An arginine projects from a helix of the target, a protein adenylyltransferase from an unclassified Candidatus Bathyarchaeota, within a charged cluster flanked by hydrophobic patches. A 65-residue minibinder is modelled with two helices across this site. Every structure and binding effect here is computed rather than measured.

Target sequence: MKTEFFASSLRRRVAREAALLLYTMQEKEFKQAKKRAAKILGLRIMPTNLEVAEELDSIADEYEGVERKKRLIYMRKEALEIMKSLREFNPRLIGSVWRGTANKHSDIDIVVFSQNKDSVIDILHRKGFTIARKEYTPATKDGSNEVLHIFISLPSGDEAEIVIKDLEDMHGEERCEIYGDQKRGLSINELSEILKTNPLQRFLPEKRRI

Starting binder: SMTEDELMEKAQELQRRLIRAILAGDEADKREALRELREVVRALERAFLRRETGEGWEEMLRRRQ

Each candidate makes one replacement in the incumbent, the best design so far, and is compared with it.

Candidate I19S gives a loss in predicted affinity. On binder helix 1, Ile19 rests against target Leu20 and Ile59. Serine keeps Leu20, reaches target Tyr63 and hydrogen bonds to target Arg16, but leaves Ile59, while binder Gln15 loses its bond to target Glu17. The new polar contact probably cannot repay the lost hydrophobic packing.

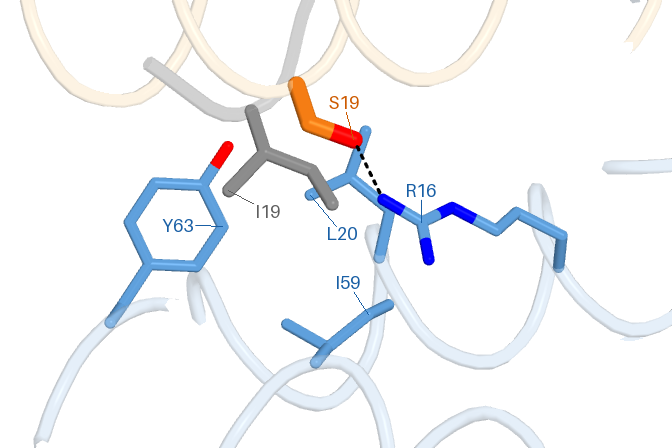
I19S, with the old side chain gray, the new one orange, and target Arg16, Leu20, Ile59 and Tyr63 blue. Only one of the repeated predictions is pictured each time, with dashes for its possible hydrogen bonds; a bond that most other predictions lack is treated as absent in the text.

In the computational screen, E52H is predicted to leave binding about unchanged. Glu52 on binder helix 2 lies against target Thr3, which histidine only grazes. This contact seems to matter little, and the incumbent stays.

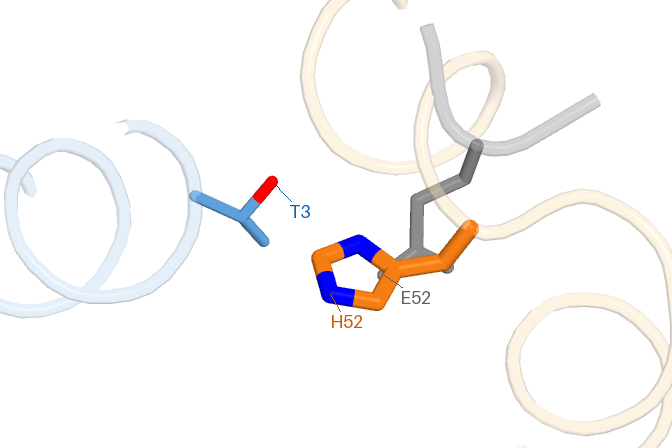
E52H beside target Thr3.

For Q15Y, predicted affinity is sharply down. Gln15 on binder helix 1 hydrogen bonds to the backbone and side chain of target Arg13, the arginine in that charged cluster. It also bonds to target Glu17 and leans on target Arg16. Tyrosine yields no reliable pose, plausibly because its bulky ring cannot reproduce the amide's arrangement of donor and acceptor.

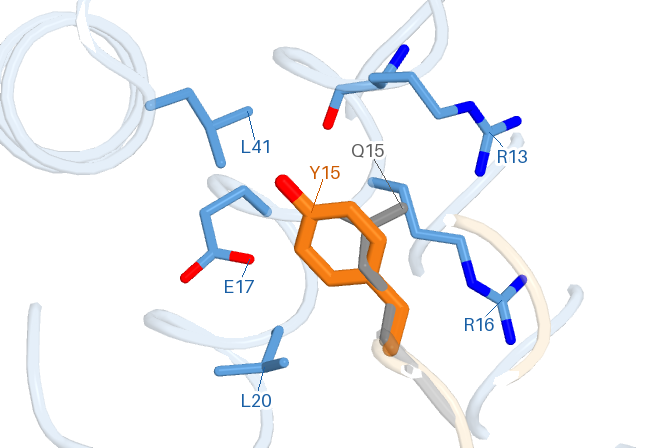
Q15Y laid onto the incumbent's pose, near target Arg13, Arg16 and Glu17.

Candidate Q15D brings a large loss in predicted affinity. No dependable complex emerges, so the reason is an inference: aspartate is shorter than glutamine, lacks its side-chain donor and would put negative charge near target Glu17.

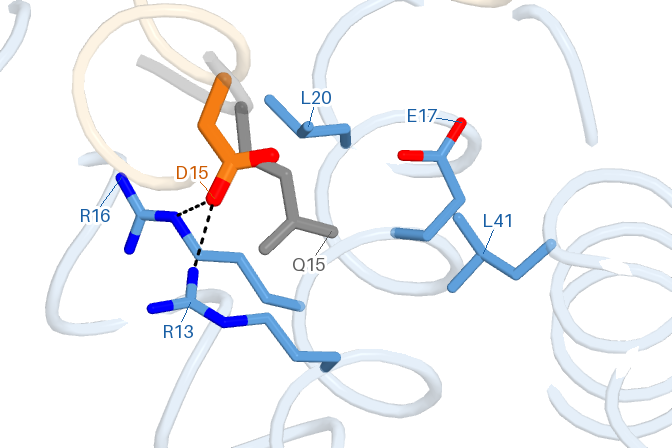
Q15D among target Arg13, Arg16 and Glu17.

L34V is predicted to weaken binding greatly. Leu34 on binder helix 2 only brushes target Ile40, yet the valine variant cannot be placed with confidence. The contacts do not explain this, though valine's lower helix propensity may contribute.

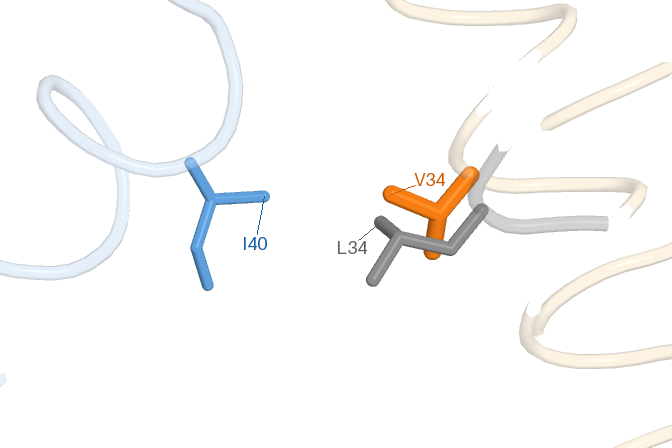
L34V beside target Ile40.

With Q15I, computed affinity falls steeply. Isoleucine has no polar side-chain atoms to maintain glutamine's bonds to target Arg13 and Glu17, and the binding geometry becomes uncertain. Hydrophobic bulk is apparently no substitute for that network.

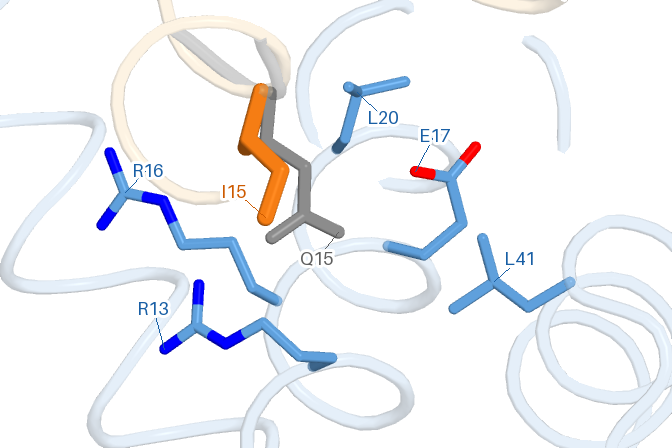
Q15I laid onto the incumbent's pose, near target Arg13, Arg16 and Glu17.

Candidate L18Y shows a loss in predicted affinity. Leu18 on binder helix 1 packs against target Leu20. Tyrosine retains this and adds packing and a hydrogen bond with target Glu17. Among other shifts, however, binder Gln15 loses its own bond to Glu17 and binder Ile19 leaves target Ile59. The new hydroxyl may be competing for an already engaged partner.

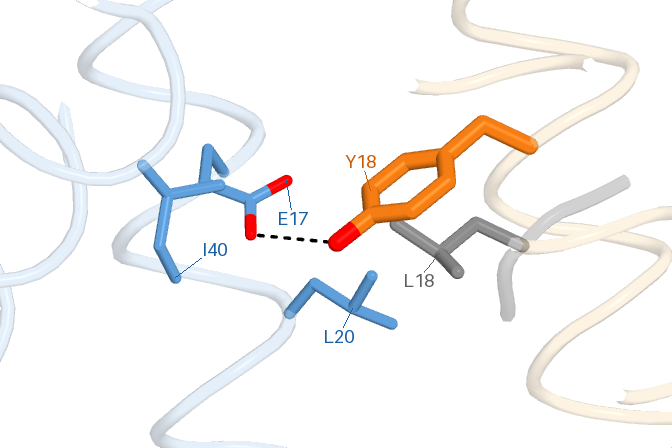
L18Y with target Glu17, Leu20 and Ile40.

The screen predicts much weaker binding for L23V. Leu23 on binder helix 1 merely skims target Tyr23, Thr24, Tyr63 and Lys104, and valine gives no trustworthy pose. Such light contacts hardly account for so large an effect.

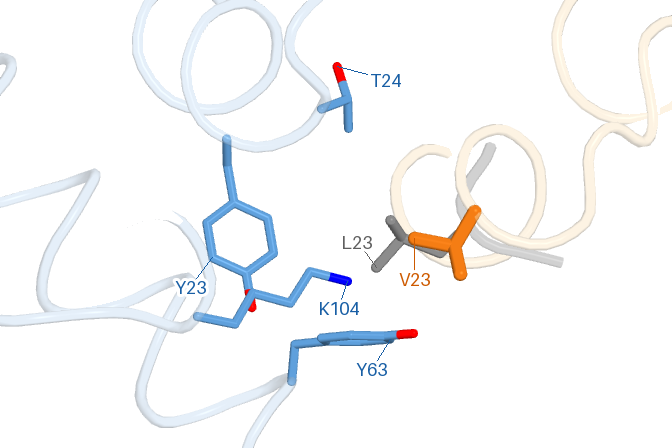
L23V near target Tyr23, Thr24, Tyr63 and Lys104.

For F48E, predicted affinity is up. Phe48 on binder helix 2 touches target Thr3 and Phe6, and glutamate keeps only Phe6. Elsewhere, binder Met8 leaves Phe6, while binder Gln12 gains a hydrogen bond to target Arg13 and packing against target Arg16. The benefit may come from those distant contacts, or from an acid suiting an arginine-rich site. F48E is carried forward in the new incumbent.

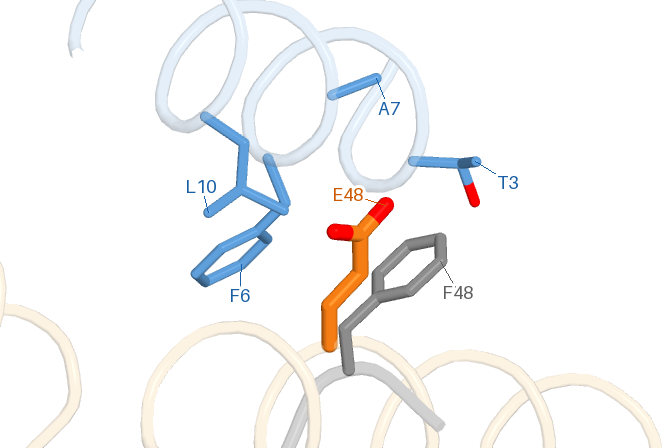
F48E with target Thr3, Phe6, Ala7 and Leu10.

Candidate L23E produces a large loss in predicted affinity. In this incumbent, binder Leu23 sits against target Thr24, whereas glutamate leaves the complex unresolved. Together with the valine result, this suggests that both leucine's shape and its nonpolar character matter.

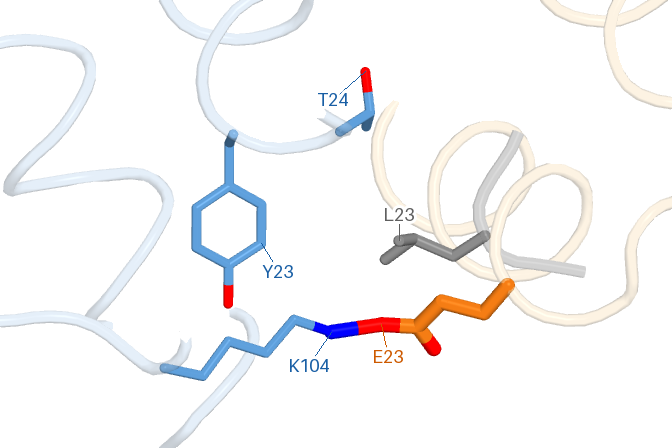
L23E near target Tyr23, Thr24 and Lys104.

R42G is predicted to weaken binding severely. Arg42 on binder helix 2 hydrogen bonds to the backbone of target Leu41 and Gly42, where a helix gives way to a loop. Glycine makes no lasting contact, and binder Gln12 loses its hold on target Arg13 and Arg16. Lost backbone bonds and a more flexible binder helix are both plausible causes.

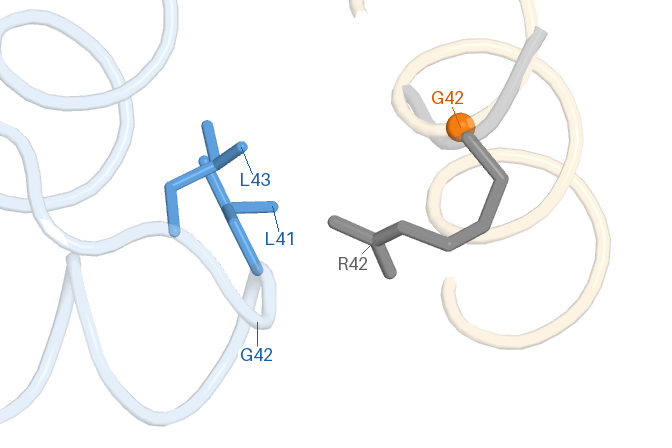
R42G beside target Leu41, Gly42 and Leu43.

With A11W, modelled affinity is far down. Ala11 on binder helix 1 lies just within reach of target Arg13. Tryptophan presses against target Glu17 and Ile40, but the binder shifts: its Gln12 loses target Arg13 and Arg16, and its Gln15 loses the bond to the Arg13 backbone. A small side chain probably lets this helix sit close enough to make those contacts.

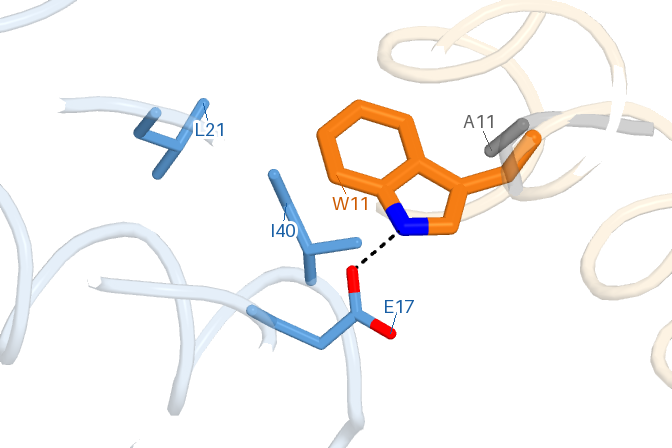
A11W with the old binder laid onto the new pose, near target Glu17, Leu21 and Ile40.

Candidate E45M gives a large loss in predicted affinity. Glu45 on binder helix 2 rests on target Leu43. Methionine might seem a natural partner for leucine, but no credible pose results, and the original contact does not reveal why.

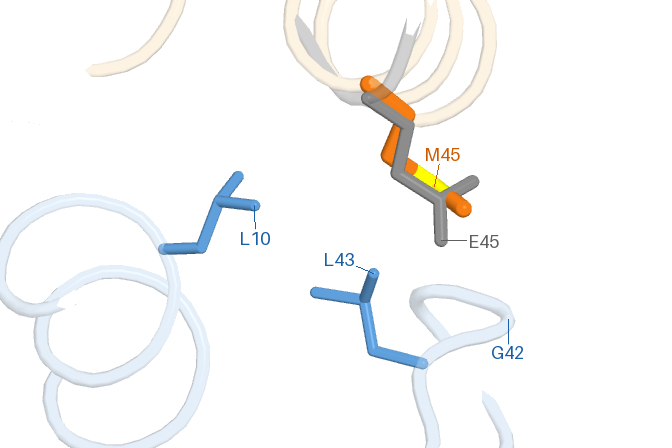
E45M with target Leu10, Gly42 and Leu43.

In the screen, M8D is predicted to strengthen binding. Met8 on binder helix 1 touches target Phe5 in the incumbent, and aspartate trades this for a salt bridge with target Arg13. The charge pairing likely helps because it engages that arginine while leaving the surrounding hydrogen bonds intact. M8D joins F48E in the incumbent.

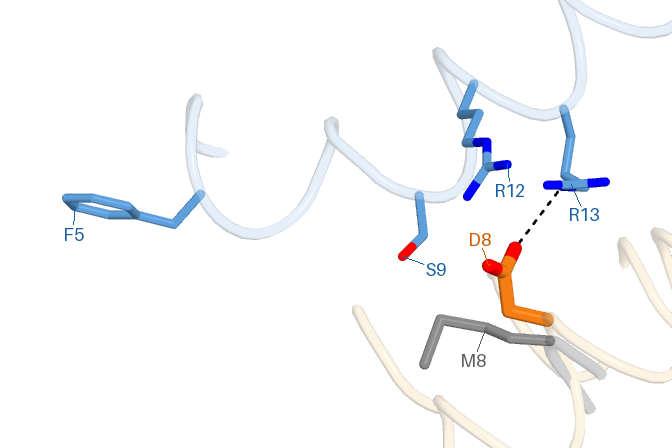
M8D with target Phe5, Ser9, Arg12 and Arg13.

For Q12W, predicted affinity is down. Gln12 on binder helix 1 hydrogen bonds to target Arg13 and packs against target Arg16. Tryptophan lies against both but drops the bond. Binder Asp8 gains a bond to target Ser9, while binder Ala11 loses contact with Arg13. Aromatic packing appears to be worth less here than the polar link.

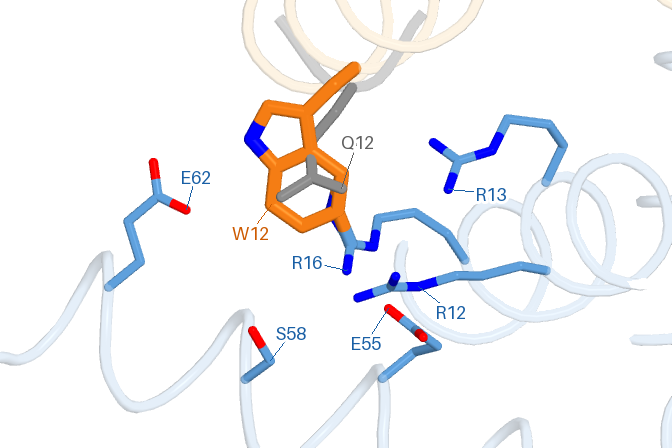
Q12W near target Arg12, Arg13, Arg16 and Glu62.

Candidate L37F brings a large loss in predicted affinity. Leu37 on binder helix 2 nestles against target Leu41, and with phenylalanine the binder has no well-defined placement. The ring is also nonpolar, so its greater size and rigidity are the likelier problem.

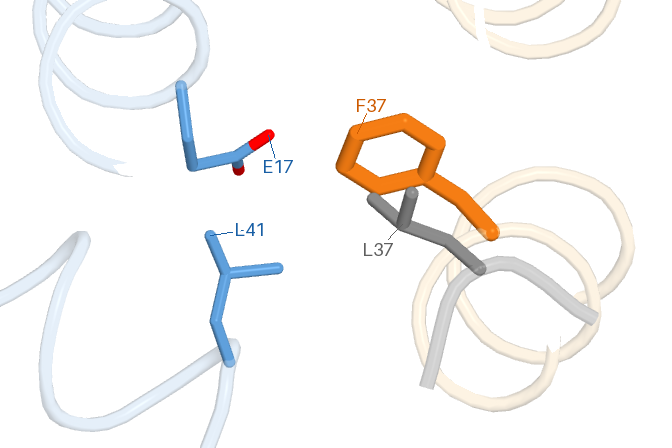
L37F near target Glu17 and Leu41.

In the screen, Q12N is predicted to leave binding about the same. Asparagine keeps the hydrogen bond to target Arg13 but gives up the packing on target Arg16. Binder Asp8 picks up target Ser9, binder Gln15 reaches target Leu20, and binder Leu44 leaves target Leu10. Set beside tryptophan, this points to the amide's bond as the useful feature. The incumbent keeps Gln12.

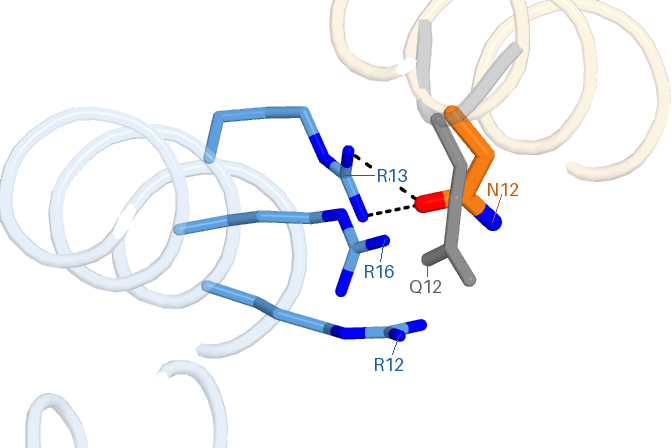
Q12N beside target Arg12, Arg13 and Arg16.

With Q15R, predicted affinity is sharply down. Arginine could in principle pair with target Glu17, but it would bring a long, positive side chain next to target Arg13 and Arg16, and no reliable pose is found. As with tyrosine, aspartate and isoleucine, the likely problem is losing glutamine's particular reach and hydrogen bonding.

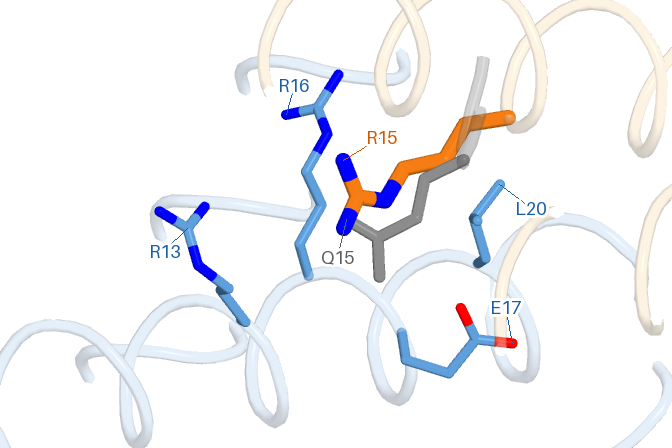
Q15R among target Arg13, Arg16, Glu17 and Leu20.

The best design of the series carries M8D and F48E. It ranks far above the start in predicted binding, and its interface is modelled with confidence.

Final binder: SMTEDELDEKAQELQRRLIRAILAGDEADKREALRELREVVRALERAELRRETGEGWEEMLRRRQ

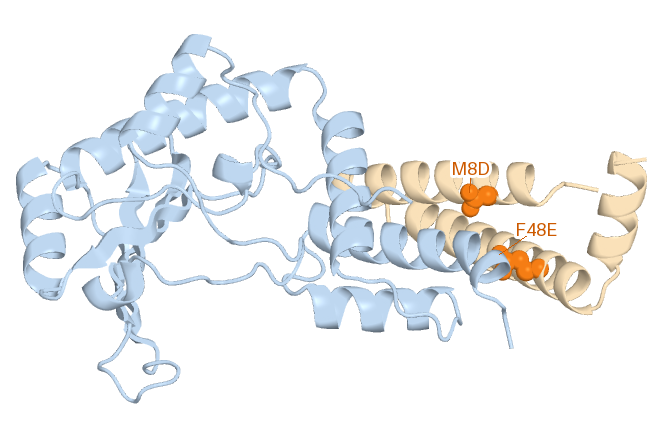
The final complex, with the target pale blue, the binder pale orange, and the M8D and F48E side chains as orange spheres.

Against this target, the predictions favor a binder that surrounds target Arg13 with well-fitted polar groups. On binder helix 1, that means aspartate at 8, an amide at 12 (glutamine or asparagine) and above all glutamine at 15, with a small residue at 11 to leave room. Further along, binder Leu18, Ile19, Ile22 and Leu23 provide aliphatic cover for the patch around target Leu20, Thr24 and Ile59.

On binder helix 2, the predictions favor keeping Leu34, Leu37 and Glu45, arginine at 42 to bond to the target backbone, and glutamate over phenylalanine at 48, while position 52 tolerates histidine. They disfavor large aromatics at binder positions 11, 12, 15, 18 and 37, valine at 23 or 34, and trimming Ile19 to serine or Arg42 to glycine. They also argue against any added contact that costs an existing hydrogen bond to target Arg13 or Glu17.